# Side-chain preferences of a minibinder against Mini-circle protein

An arginine in a loop of Mini-circle protein, from Actinomycetes, was the most distinctive residue of the site examined here, since the starting 85-residue minibinder engaged both its backbone and its charged side chain. Binding was never measured, and every structure and outcome below is a computational prediction.

Target sequence: MGSFDVGLDDERAQLDAFVEEYRSALEATLHQLTEEQARRRLVPSATTLLGLLKHVTWMQRVWFEECVGGTPRRELGLATTPDESFRLSDDDTVASVTAAHRAACATARTTVAELPLDAVVTGHRAGPRTLRWVYLQVLRELAHHCGHADILREQVTGAG

Starting binder sequence: DLRLRRALFDLEQYLYFRMQPGGPYYNSPAAYRAARLINQLFDALDEPEQDEARIEALKRQLRAVIARIEDFDPDAERYIMRVLQ

This arginine, target R125, formed a backbone hydrogen bond with binder R5, lay against F42 and made salt bridges with D43 and D46. Along the binder's first helix, F9 sat among target W63, H124, A126 and W133, Y16 hydrogen-bonded to target H55 and H145, and F17 rested on target R140 and H144. Each design was made by mutating the running best, initially the starting binder, and was compared with it.

1. D71N removed the charge from a binder loop residue that had no stable contact with the target. The mutation was predicted to be advantageous and entered the running best. N71 made no stable contact either, so the interface offered no explanation for the gain.

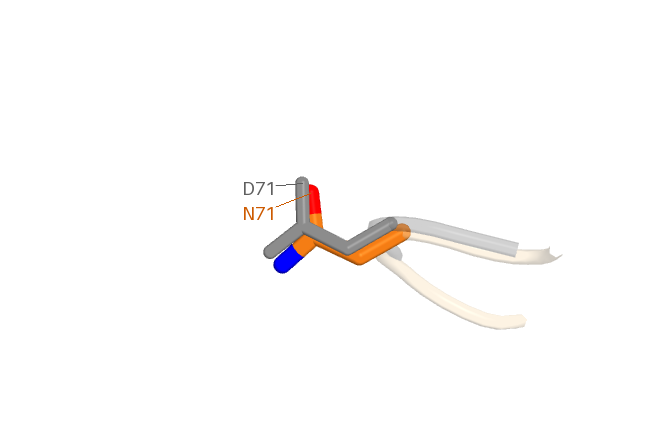
D71N, with the old side chain gray and the new one orange; target residues, blue in other close-ups, are too distant to be drawn. Each close-up shows one of several predicted models, with close polar atoms joined by dashes; the text counts only contacts that most of the models share.

2. F9Y/F17I/Q20F altered the phenylalanine beside target W63 and W133, the phenylalanine on target R140, E141 and H144, and a loop glutamine on target H144 and H148. The design scored far below the running best. It could not be placed reliably on the target, and the loss could not be traced to any one mutation.

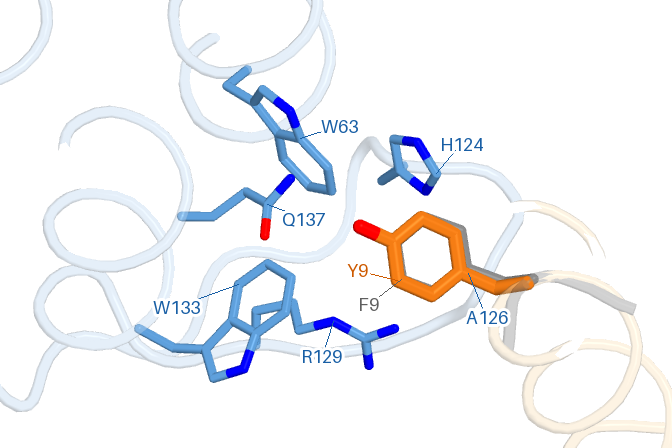
F9Y among target W63, H124, A126, R129, W133 and Q137.

3. In R6A/F17L/N27H, the original R6 had grazed target A126 and P128, F17 had covered target R140, E141 and H144, and N27 had lacked a steady partner. The combination was predicted to be severely damaging. No dependable binding geometry emerged. Losing the aromatic ring at position 17, as in the preceding design, may have contributed, although that change was not isolated.

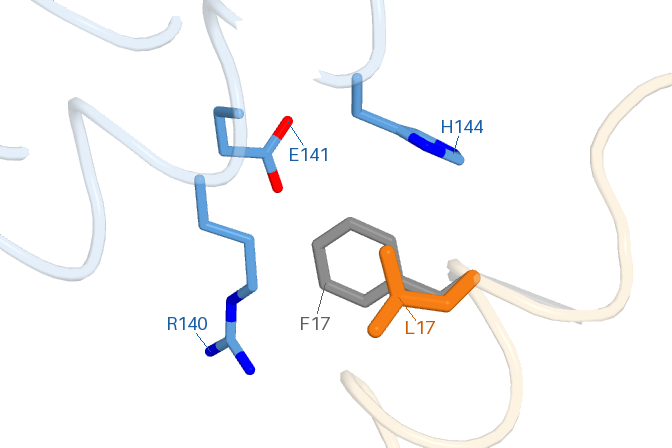
F17L beside target R140, E141 and H144.

4. R6G/Y26A/A35Q changed the peripheral R6, the non-contacting A35 in the second helix, and loop residue Y26, which lay on target P44 and S45 and hydrogen-bonded to the S45 backbone. This was expected to be a weaker binder and was set aside. A26 lost the tyrosine's contacts, while G6 only brushed target A126 and Q35 target D83. The lost loop contacts or a helix-destabilizing glycine could have been responsible.

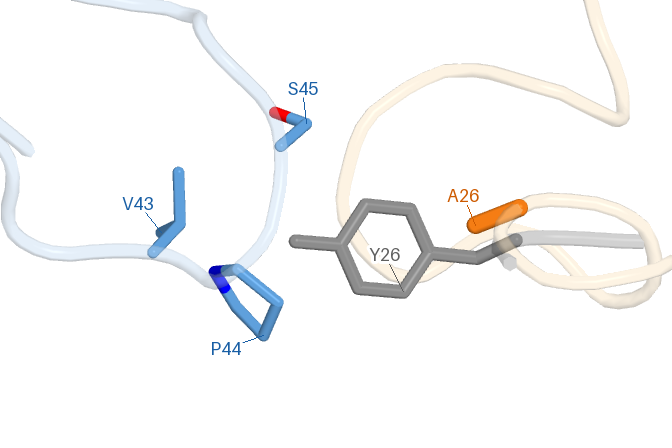
Y26A beside target V43, P44 and S45.

5. Y16F/F17W/Q20L removed the hydroxyl from Y16, which hydrogen-bonded to target H55, E141 and H145, and replaced F17 and Q20, both in contact with target H144. The design was predicted to bind more weakly. F16 lay against target H55, P82, F86 and H145 without those hydrogen bonds, W17 kept E141 and H144 but lost R140, and L20 met H145 and H148. The new packing may not have compensated for the lost interactions in this background.

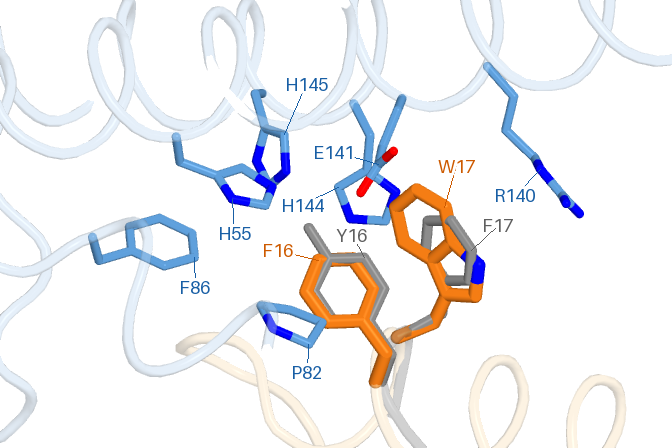
Y16F and F17W with target H55, P82, F86, R140, E141, H144 and H145.

6. R5K/N39D/F42Q changed binder residues surrounding target R125: R5 bonded to its backbone, N39 also hydrogen-bonded to it, and F42 lay against it. The mutations were predicted to diminish binding sharply and were not kept. The resulting complex was too uncertain for contacts to be assigned, but disturbing several partners of R125 at once was a plausible cause.

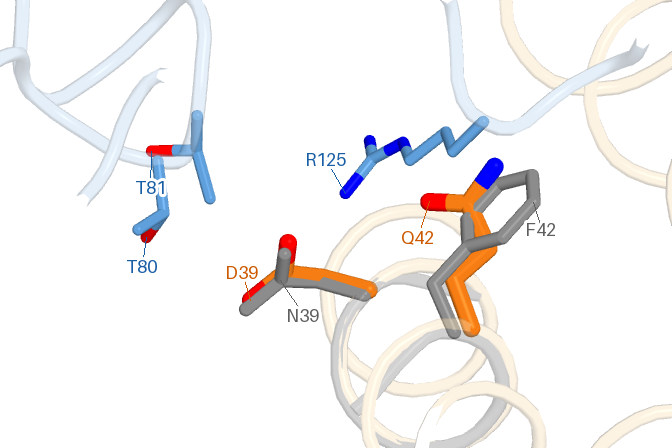
N39D and F42Q near target T80, T81 and R125, with the variant superimposed on the earlier design's pose.

7. Y26V/A35E/N39D shortened the tyrosine on target P44 and S45 and introduced acids in place of the non-contacting A35 and of N39, a hydrogen-bond partner of target R125. The design scored far above the running best and replaced it. V26 still touched target S45. E35 reached target T81 and P82 and hydrogen-bonded to the backbone of D83, despite their like charges, while D39 hydrogen-bonded to target T80 and formed a salt bridge with R125. Binder E12, Y16 and P21 gained contacts with target P82, F86 and H148, respectively, although F17 lost E141. Anchoring the second helix along target T80 to D83 probably helped, but no mutation could be credited alone.

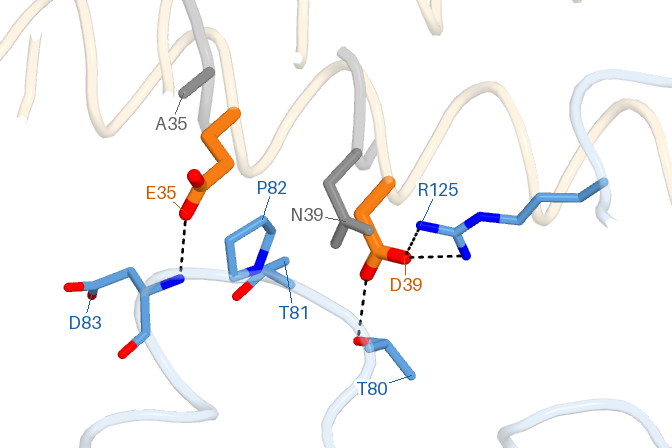
N39D and A35E with target T80, T81, P82, D83 and R125.

8. Y16E/F17N/D39N replaced the tyrosine bonded to target H55, E141 and H145, the phenylalanine on target R140 and H144, and the aspartate paired with target R125. The design was expected to be a much weaker binder. E16 retained only target P82, N17 had no lasting contact, and N39 held R125 by a hydrogen bond instead of a salt bridge. The smaller polar side chains probably could not cover the surface that the rings had occupied, and the lost charge pair may have added to the cost.

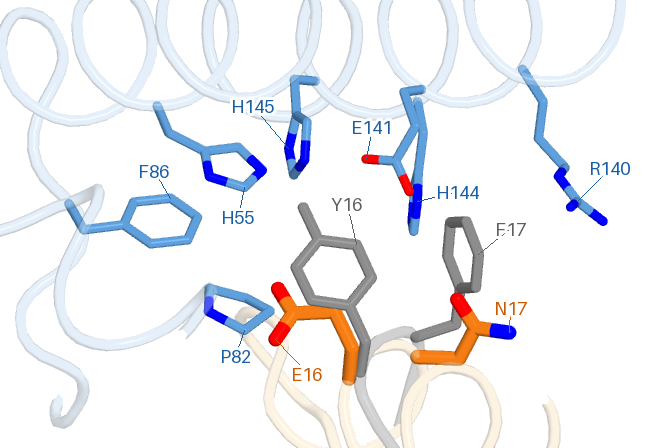
Y16E and F17N with target H55, P82, F86, R140, E141, H144 and H145.

9. R6Q neutralized a first-helix arginine that only skimmed target A126. The mutation was predicted to be tolerated, with no clear change, and the running best kept R6. Q6 lightly touched target A126 and R129, suggesting that neither side chain contributed much directly.

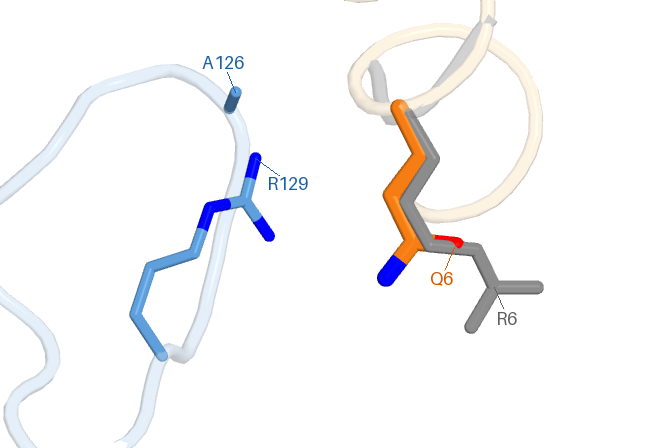
R6Q near target A126 and R129.

10. R18Q made the same substitution farther along the helix, at a residue with no persistent target contact. This design scored below the running best. Q18 also lacked a partner, while binder F42 lost its contact with target A126. An indirect effect on the binder's shape or charge was possible, but local contacts did not explain the result.

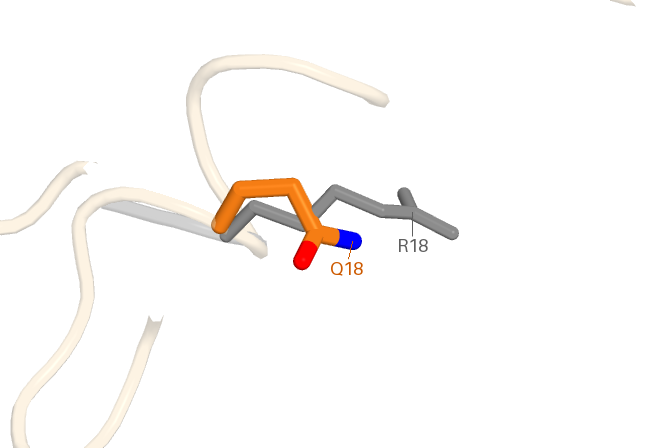
R18Q, with no target residue near enough to be drawn.

11. F42D put an acid in place of the second-helix ring that rested on target R125 and A126. It was predicted to be highly damaging. D42 and binder D46 both gained salt bridges with R125, yet binder R5 lost its hydrogen bond to the R125 backbone, and neither R5 nor D42 retained contact with A126. Additional charge pairing apparently could not replace the ring's fit against this loop.

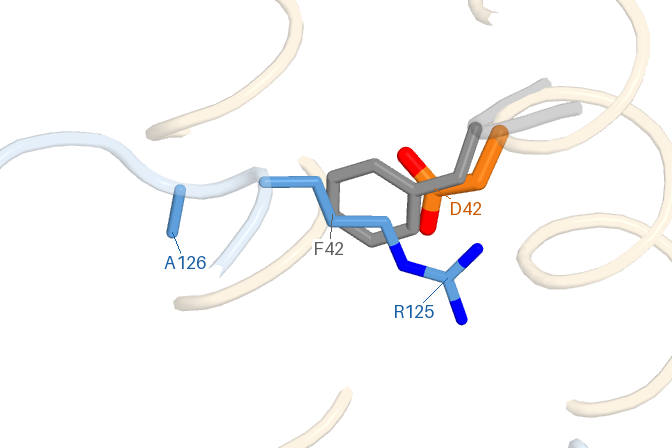
F42D beside target R125 and A126.

12. R6M exchanged the arginine at the edge of target A126 for a flexible hydrophobic residue. The design was predicted to bind more weakly and was not retained. M6 made the same glancing contact, leaving it unexplained why methionine fared worse than glutamine.

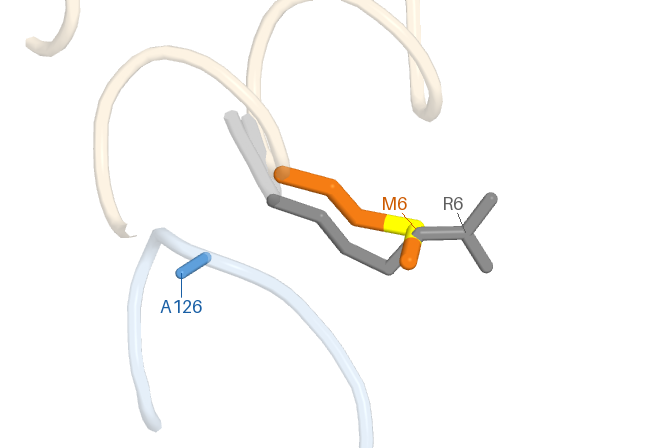
R6M near target A126.

13. F42L kept a hydrophobic residue at the position facing target R125 and A126 but removed its ring. The design scored far below the running best. L42 touched R125 but not A126, and binder E12, Y16 and V26 lost contacts with target P82, F86 and S45, respectively. Together with F42D, this suggested that the size and flat face of phenylalanine helped seat the whole binder.

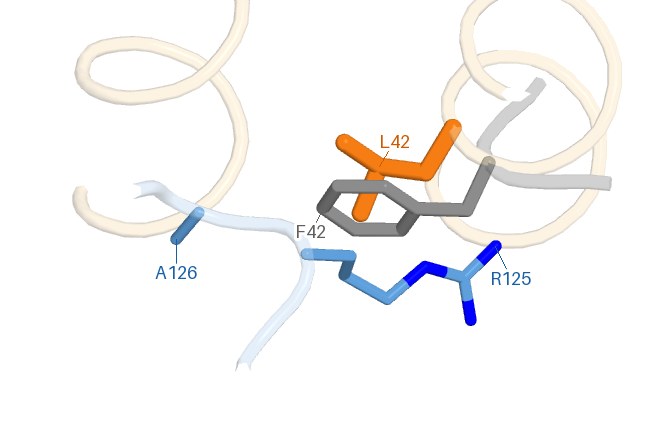
F42L beside target R125 and A126.

14. F9R/Y16F/P21T changed the ring among target W63, H124, A126 and W133, the tyrosine bonded to target H55, E141 and H145, and a loop proline on target T47 and H148. The combination was predicted to diminish binding greatly. No convincing arrangement of the complex was found. Placing a charge in the largely nonpolar surroundings of F9 was a likely liability, though inseparable from the other mutations.

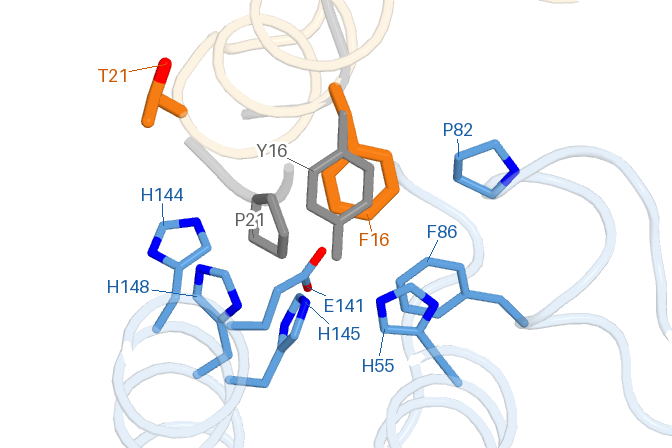
Y16F and P21T, overlaid on the earlier design's pose, with target H55, P82, F86, E141, H144, H145 and H148.

15. D46L replaced a second-helix aspartate that by then made only marginal contact with target R125. The mutation was predicted to boost binding and was carried forward. L46 packed against R125, and binder E35 gained packing with target D83, although binder R6 now approached the like-charged target R129. Arginine has a substantial nonpolar stem, which leucine may have covered better than a poorly placed acid.

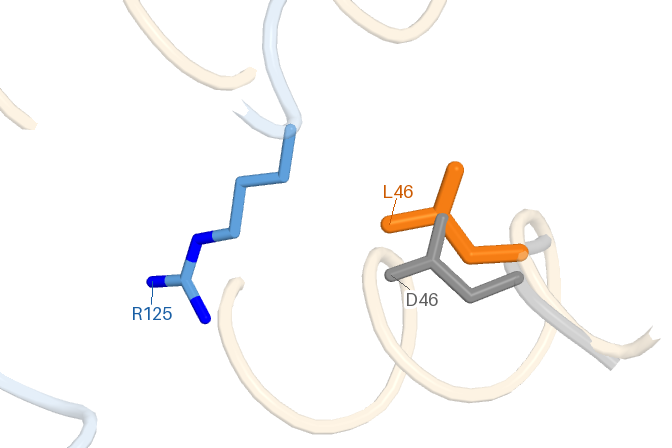
D46L beside target R125.

16. R6Q/F17Y/P24V altered the arginine near target R129, the ring on target R140 and H144, and a loop proline without a steady partner. The design was predicted to bind more tightly and became the running best. Y17 lay on target R140, E141 and H144 and hydrogen-bonded to R140 and E141. Q6 removed the like-charge encounter, V24 made no stable contact, and binder N27 gained a hydrogen bond to the backbone of target P44. The added hydroxyl was a plausible source of the gain, but was never tested alone.

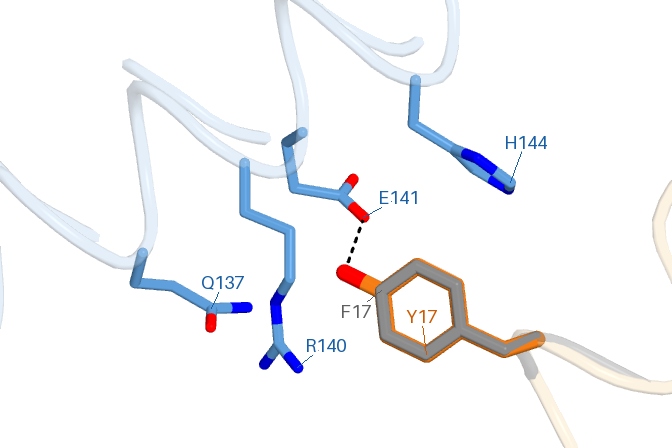
F17Y with target Q137, R140, E141 and H144.

17. E35R reversed the charge of the glutamate that lay along target T81, P82 and D83 and bonded to the D83 backbone. The result was expected to be a far weaker binder. R35 merely grazed P82 and formed no salt bridge with D83, while binder E12, Y16 and V26 lost contacts with target P82, F86 and S45. Fit and backbone hydrogen bonding seemed to matter more here than opposite charge.

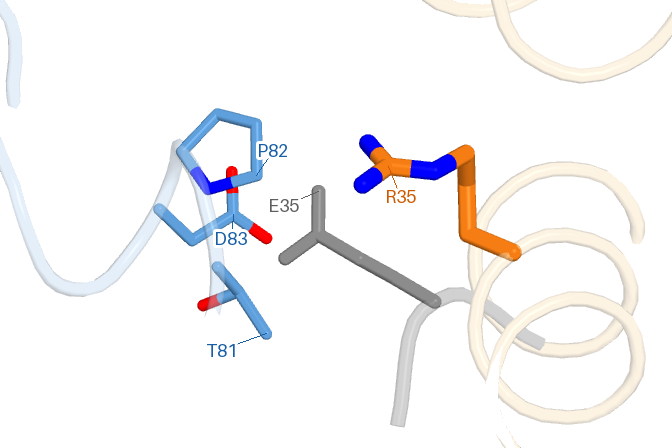
E35R beside target T81, P82 and D83.

18. Y16F/Y17W/Q20L replaced Y16, bonded to target H55, E141 and H145, Y17, bonded to target R140 and E141, and Q20, which rested on target H148. The design scored about level with the running best and was not adopted. Both rings kept most or all of their packing but lost the hydrogen bonds. L20 reached target F86, H145 and H148, and binder Q13 gained a hydrogen bond to target Q137, perhaps in compensation. The same residues had been unfavorable in design 5, so their effect appeared to depend on the surrounding sequence.

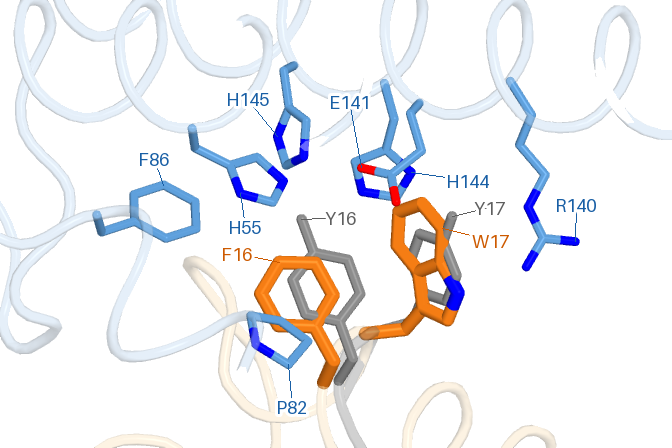
Y16F and Y17W with target H55, P82, F86, R140, E141, H144 and H145.

The best overall was design 16, carrying R6Q/F17Y/P24V/Y26V/A35E/N39D/D46L/D71N. It scored far above the starting binder, and its interface was modelled with confidence.

Final binder sequence: DLRLRQALFDLEQYLYYRMQPGGVYVNSPAAYRAERLIDQLFDALLEPEQDEARIEALKRQLRAVIARIENFDPDAERYIMRVLQ

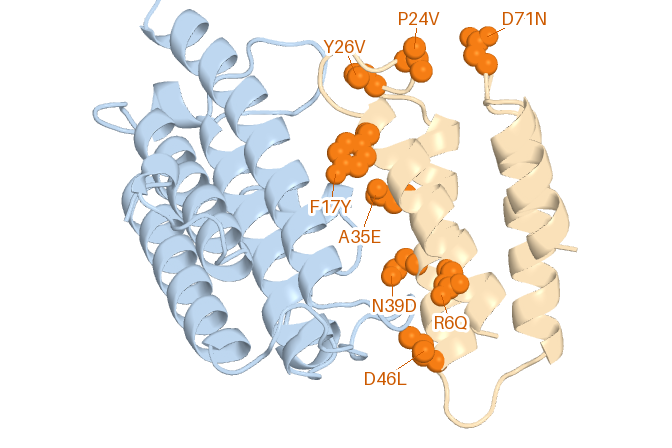
The final complex, with the target pale blue, the binder pale orange and side chains that differ from the start shown as orange spheres.

Taken together, the predictions favored a binder that surrounded target R125 with both packing and polar contacts: phenylalanine at 42, leucine at 46, R5 bonded to its backbone, and acids at 12 and 39 paired with its charge. They also favored glutamate at 35, reaching the backbone of target D83. On the first helix, the preferred pattern was aromatic, with F9 against target W63 and W133 and rings at 16 and 17 over target H55 and the helix bearing R140, E141 and H144. Tyrosines at 16 and 17 supplied hydrogen bonds, although other rings were tolerated alongside L20 in the final background. The evidence for these aromatic positions came only from combined mutations.

The predictions most clearly disfavored aspartate or leucine at 42 and arginine at 35, along with combinations that replaced F9 or removed the rings at 16 or 17. R6M and R18Q were also unfavorable, despite little or no direct contact. Matching a nearby target charge at the expense of an established fit was predicted to weaken binding at both 35 and 42.